# Side-chain swaps in a nanobody against interleukin-21

Target, interleukin-21 from Cyprinoidei: MKASVCFAFAVVCWFAAQAEESPKYLFLKKVMNELDRINNGLETNKSITLNSPTINDLEDCCVKSALNCFQSKVLYLPVVDSKLKTLQKIIQKELLKIVNRVPNCKPKELEKAQCKQCDSYKEVDSQTFVKNLKTLLQKMYAS

Starting nanobody, numbered sequentially rather than by an antibody scheme: QVQLVESGGGLVQPGRSLRLSCAASGYISTFLDIAWYRQAPGKQRELVASIFGRRSTNYADSVKGRFTISRDNGKNTVYLQMNSLKPEDTAVYYCNVPLLDYWGQGTQVTVSS

In silico complex, binder last:
């Protein structure tokens, strides 16, 4: 009864049949969309560089520290207006929530991973910084 | 988004083994943790085992040494090997992606003589 009648009574069945887009998944997607808005509003006439984790060679035990590094640097992106500066602050808080949900590896495994400190990552331009952050978040989707 | 389907449950005698599988409909990145929970009748759902990345595993004390969680890097599948099963392991077992709050439908495991 639930499956065959769900679309006709969408409100009642939506909750029972729908589980594909959880609130936590939607939260990550929202942050991705917000980063697109930041990227479209970057000042391009200034050579600002920021430490940026590289994602292709990132150890899984270093995901948390890498995301924390992005979170600590996101406010330094040079955006064109005050609405985007406000959005940067929102994104920083949202990234902290995501950082707190990433699991810690056990201490022994974390030591073996030898995660870089934030200031040891290569400095990149603003567009590359946003691209790298988006790439990390995309890998945290189940794609 | 990813959907999760558990399989491999059943009725077994104490001391025997079962292997549960959690098949995902899409790729599960090593940047995600995957966990097995269980819920016995009248009890709260409890964490059994989790794996983050390729090798970072955690276990509830009640299953440590008997259960092993693993993932197949070339497949979208996570396994729970359950050895030396006891009647107190009787429960519905769920797999879950905690970061994204995705849950499977569950598979029943019953350990009795």
């Amino acid at each position: 009864m639930k499956a065959s009648v769900c679309f006709a009574f969408a409100v009642v069945c939506w909750f029972a049949a729908q589980a594909e887009e959880s609130p936590k998944y939607l939260f990550l997607k929202k942050v991705m969309n917000e980063l697109d808005r930041i990227n479209n509003g970057l000042e391009t006439n200034k050579s600002i560089t920021l430490n940026s984790p590289t994602i292709n060679d990132l150890e899984d035990c270093c995901v948390k520290s890498a995301l924390n590094c992005f979170q600590s640097k996101v406010l330094y992106l040079p955006v064109v207006d005050s609405k985007l500066k406000t959005l940067q602050k929102i994104i920083q808080k949202e990234l902290l929530k995501i950082v707190n949900r990433v699991p810690n590896c056990k201490p022994k495994e974390l030591e073996k991973a030898q995660c870089k400190q934030c200031d040891s990552y290569k400095e990149v331009d603003s567009q590359t910084f946003v691209k790298n952050l988006k790439t990390l978040l995309q890998k945290m989707y189940a794609s | 988004q990813v959907q999760l389907v558990e399989s491999g449950g059943g009725l077994v005698q104490p001391g025997r083994s079962l292997r549960l599988s959690c098949a995902a409909s899409g790729y599960i990145s090593t940047f995600l943790d995957i966990a097995w929970y269980r819920q016995a009748p009248g009890k709260q759902r409890e964490l059994v085992a989790s794996i983050f990345g390729r090798r970072s595993t955690n276990y509830a004390d009640s299953v440590k040494g008997r259960f092993t969680i693993s993932r197949d890097n070339g497949k979208n599948t996570v396994y729970l090997q359950m050895n030396s099963l006891k009647p107190e392991d009787t429960a519905v077992y769920y797999c879950n992606v905690p970061l994204l709050d995705y849950w499977g439908q569950g598979t029943q495991v019953t350990v009795s003589s």

All structures and binding effects here came from computation, not experiment.

## P98A

The binder's Pro98, in CDR3, only grazed the target's Lys24. For binding, P98A was predicted to be severely detrimental, so the starting design remained the parent. The variant had no reliable pose. So faint a contact cannot explain this, but proline's rigid ring may have shaped the loop.

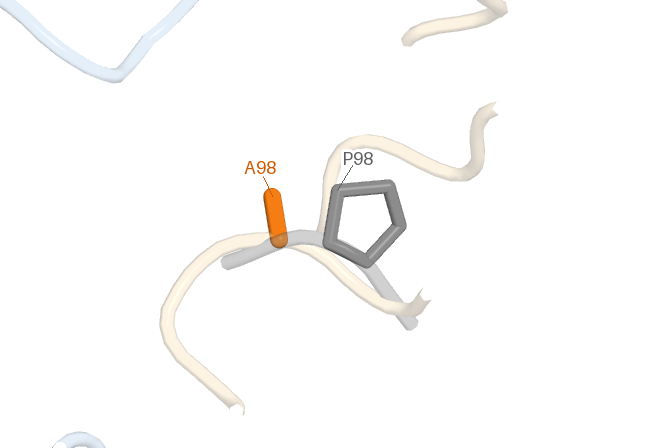
P98A, with no target residue close enough to draw; close-ups show old side chains gray, new ones orange and target residues blue. Here and below, any dashes link polar atoms that lie close in one sampled model; only those that persist from model to model count as bonds in the text.

## F31L and D33E

In CDR1, Phe31 lay against the target's Leu58, Asp60, Val63, Leu136 and Lys139, and Asp33 against its Pro103. The predicted effect of these swaps was much weaker binding, and both were discarded. No credible complex emerged. Leucine may have underfilled this largely hydrophobic patch, though the pairing prevented separate verdicts.

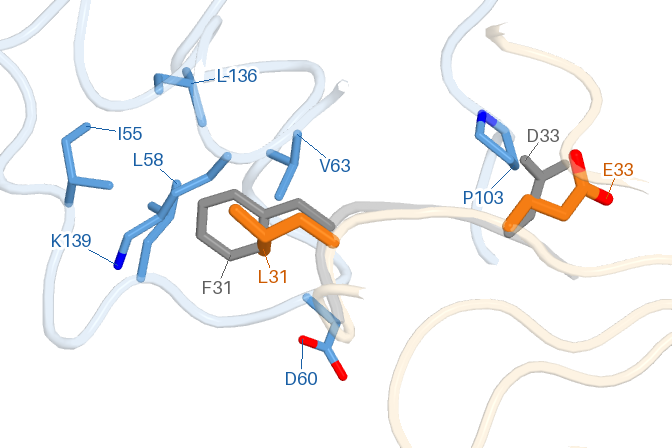
F31L and D33E among target residues including Leu58, Val63, Pro103 and Leu136.

## Y102F

Tyr102 in CDR3 rested on the target's Ser22 and Tyr25. Versus the parent, the Y102F variant was predicted to be the stronger binder, and it became the new parent. Phe102 kept only the Tyr25 contact. Tyrosine's hydroxyl had made no hydrogen bond to the target, so removing it perhaps saved the cost of shielding a polar group from water.

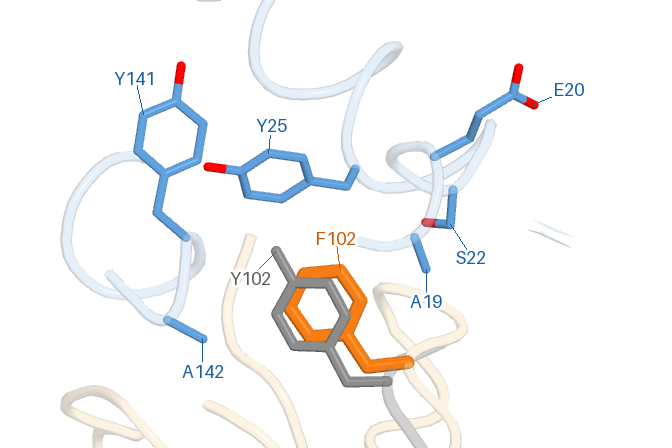
Y102F near target residues including Ser22 and Tyr25.

## Y27H and S29E

In CDR1, Tyr27 shared a backbone hydrogen bond with the target's Ser143, and Ser29 hydrogen-bonded to the backbone of its Lys139. This form of the binder was predicted to grip far less tightly and was dropped. Its placement was uncertain. Either the smaller ring or the longer, charged glutamate could have disturbed the loop's close approach.

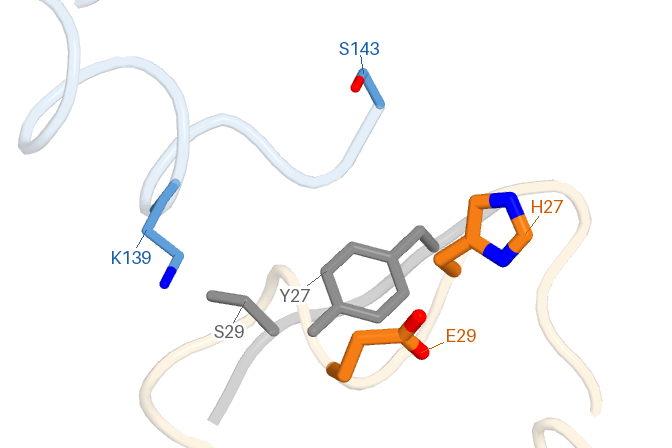
Y27H and S29E, overlaid on the parent's pose, with target Lys139 and Ser143.

## F52M

Phe52 in CDR2 contacted the target's Asp60, Pro103 and Cys105. Following F52M, predicted binding was sharply reduced, and the parent stayed. Met52 reached only Pro103, and the binder's Arg54 lost its backbone hydrogen bond to Asp60. A flat, rigid ring apparently bridged this surface better than a flexible chain.

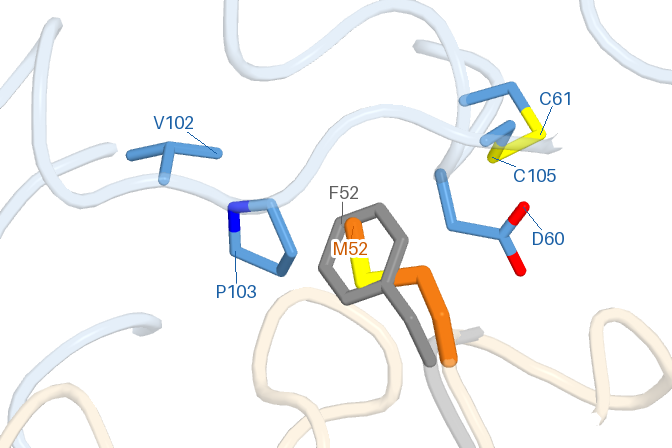
F52M near target residues including Asp60, Pro103 and Cys105.

## G26K and Y27R

Gly26 in CDR1 brushed the target's Ser143, to which Tyr27 was hydrogen-bonded backbone to backbone. For binding, the pair was computed to be highly detrimental, and neither swap was kept. No dependable pose was found. Losing glycine's flexibility or tyrosine's ring might have reshaped the loop.

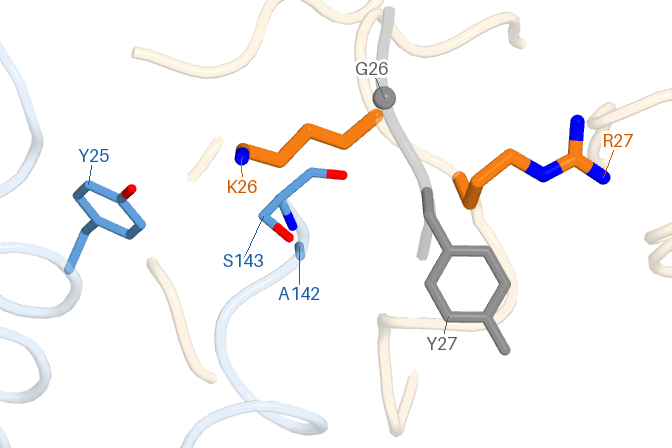
G26K and Y27R, overlaid on the parent's pose, with target Tyr25, Ala142 and Ser143.

## D101F

Asp101 in CDR3 sat against the target's Lys24. The computed effect of D101F was that binding got far weaker, so aspartate stayed. The variant could not be placed with confidence. A bulky, neutral ring was plausibly a poor substitute for a small acid beside a positive lysine, although no salt bridge had been seen.

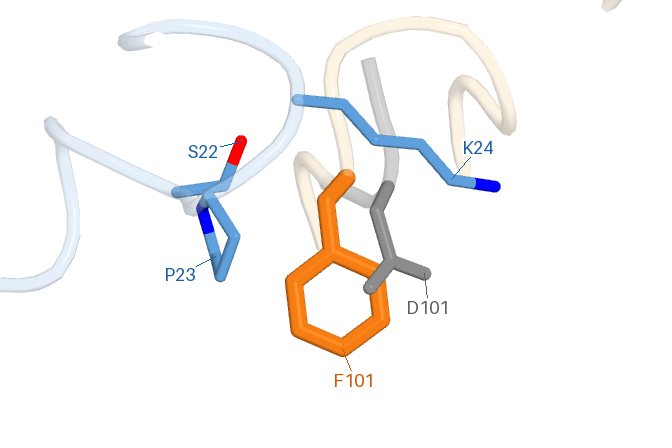
D101F with target Ser22, Pro23 and Lys24.

## D33E and F102I

Asp33 contacted the target's Pro103, and Phe102 its Tyr25. Versus the parent, this double variant was expected to be a much stronger binder, and both swaps were carried forward. Glu33 still met Pro103, while Ile102 only skimmed Ser22 and Tyr25. These contacts did not explain the gain, and neither swap could claim it alone. Glutamate was evidently acceptable here, which cast suspicion on F31L in the earlier pairing.

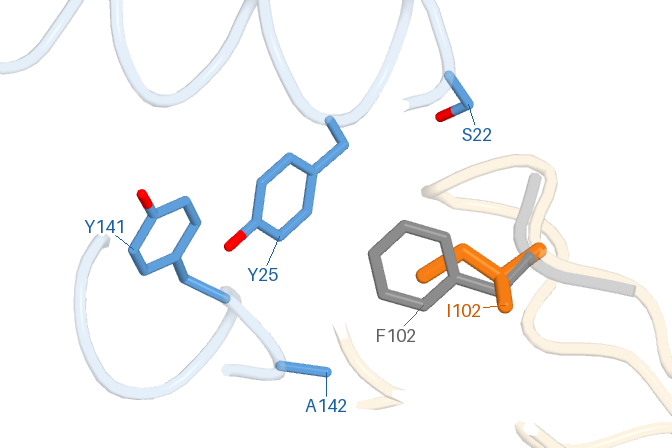
F102I with target Ser22, Tyr25, Tyr141 and Ala142.

## F31M and L32Y

Phe31 covered the patch around the target's Leu58, Val63 and Leu136, while its CDR1 neighbor Leu32 touched the target's Met140 and Ala142. This form was expected to hold the target much less tightly and was set aside. No trustworthy pose resulted. Methionine may have lacked the ring's breadth, or tyrosine may have crowded leucine's site.

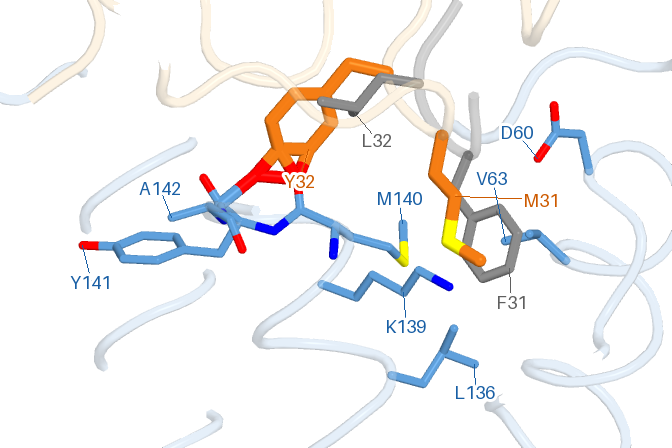
F31M and L32Y among target residues including Val63, Leu136, Met140 and Ala142.

## G53H

Gly53 in CDR2 made glancing contact with the target's Asp60. Following G53H, modelled binding fell steeply, and glycine was retained. The complex had no convincing arrangement. There may have been no room for a ring, or the turn may have needed backbone angles that glycine adopts most easily.

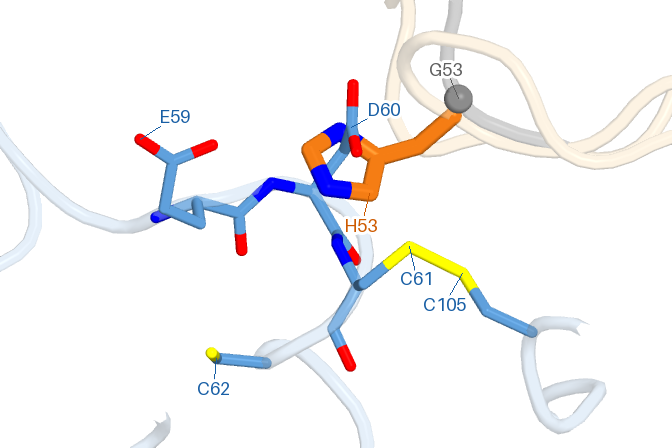
G53H, overlaid on the parent's pose, near target residues including Asp60, Cys61 and Cys105.

## Y27K

In the current parent, Tyr27 only lightly touched the target's Ala142 and Ser143. For binding, Y27K was predicted to be very detrimental and was rejected. It gave no reliable pose. Together with the histidine and arginine designs, this suggested that tyrosine supported CDR1 itself, since its target contacts explained little.

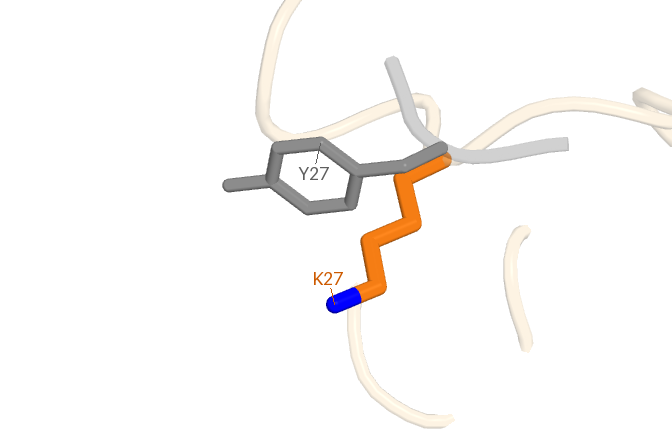
Y27K, overlaid on the parent's pose, with no target residue close enough to draw.

## G26T

Gly26 lay at the edge of the target's Ser143. The predicted effect of G26T was much weaker binding, leaving the parent unchanged. No pose was well supported. As in the G26K design, adding a side chain may have restricted a bend that relied on glycine.

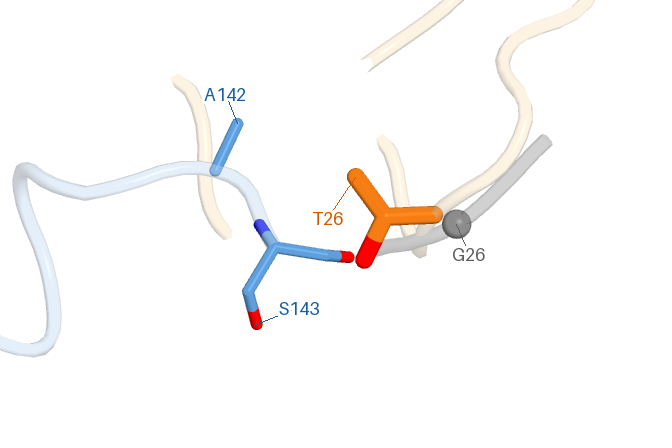
G26T, overlaid on the parent's pose, with target Ala142 and Ser143.

## F31P and G53S

Phe31 spanned the target's Leu58, Asp60, Val63, Leu136 and Lys139, and Gly53 grazed its Asp60. Versus the parent, this variant was computed to be by far the weaker binder, and it went no further. Its position was unresolved. Proline removed an aromatic ring and constrained the backbone, while serine displaced a possibly essential glycine; either could have been responsible.

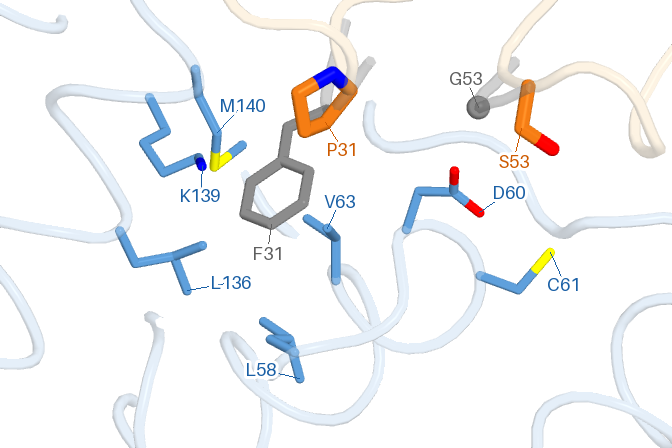
F31P and G53S, overlaid on the parent's pose, near target residues including Asp60, Val63 and Leu136.

## G26T and N58D

Gly26 brushed the target's Ser143, and Asn58 in CDR2 brushed its Lys106. This form was predicted to grip far more loosely and was not adopted. No credible complex formed in the model. G26T alone had fared similarly, so the design revealed little about placing an acid near Lys106.

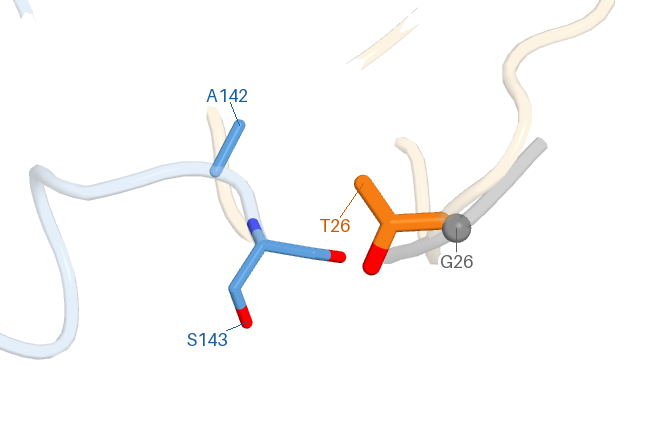
G26T, overlaid on the parent's pose, with target Ala142 and Ser143.

## S29G

Ser29 hydrogen-bonded to the backbone of the target's Lys139. Following S29G, predicted binding was enhanced, and the swap was kept. Backbone-to-backbone hydrogen bonds now joined the binder's Gly29, Thr30 and Tyr27 to the target's Tyr141, Lys139 and Ser143, respectively, and the binder's Val2 met Ser143.

In exchange, the binder's Gln1 lost its hydrogen bond to the target's Glu20, and Ser56 lost its contacts with the target's Cys105 and Lys106. Glycine probably let CDR1 settle alongside the target's C-terminal tail, outweighing those losses.

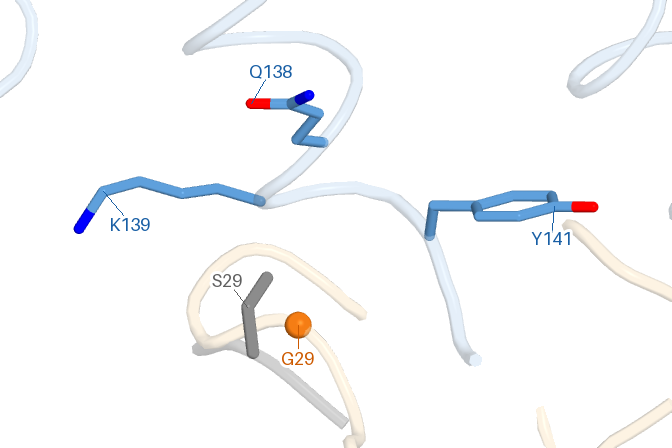
S29G, with the earlier binder overlaid on the variant's pose, near target Gln138, Lys139 and Tyr141.

## The resulting design

The best design combined S29G, D33E and Y102I. It had a confidently modelled interface and was predicted to bind far better than the start.

Final sequence: QVQLVESGGGLVQPGRSLRLSCAASGYIGTFLEIAWYRQAPGKQRELVASIFGRRSTNYADSVKGRFTISRDNGKNTVYLQMNSLKPEDTAVYYCNVPLLDIWGQGTQVTVSS

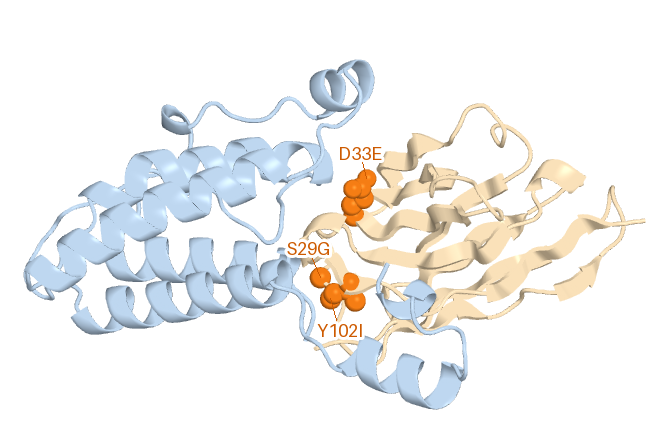
The final complex, with the target pale blue, the binder pale orange and side chains differing from the start as orange spheres.

## What this target wants

The predictions favored aromatic rings at binder positions 31 and 52: Phe31 on the target's Leu58, Val63 and Leu136, and Phe52 across its Asp60, Pro103 and Cys105. The evidence was cleaner for Phe52, because Phe31 was never swapped alone. The binder's Leu32, Leu99 and Leu100 added hydrophobic contact around the target's Met140 and Tyr141, and its Arg54 formed a salt bridge with Asp60, though none was tested singly.

Loop shape appeared equally important. The models favored glycine at binder position 29, with CDR1 pairing along the target's tail, and retention of Gly26, Tyr27, Gly53 and Pro98. They also preferred Asp101 beside the target's Lys24, a nonpolar residue at 102 near its Tyr25, and Glu33 when paired with Ile102.

The predictions argued against replacing the anchoring rings with aliphatic side chains, putting phenylalanine at 101, adding bulk at the loop glycines, or assuming that a residue with little target contact is free to change.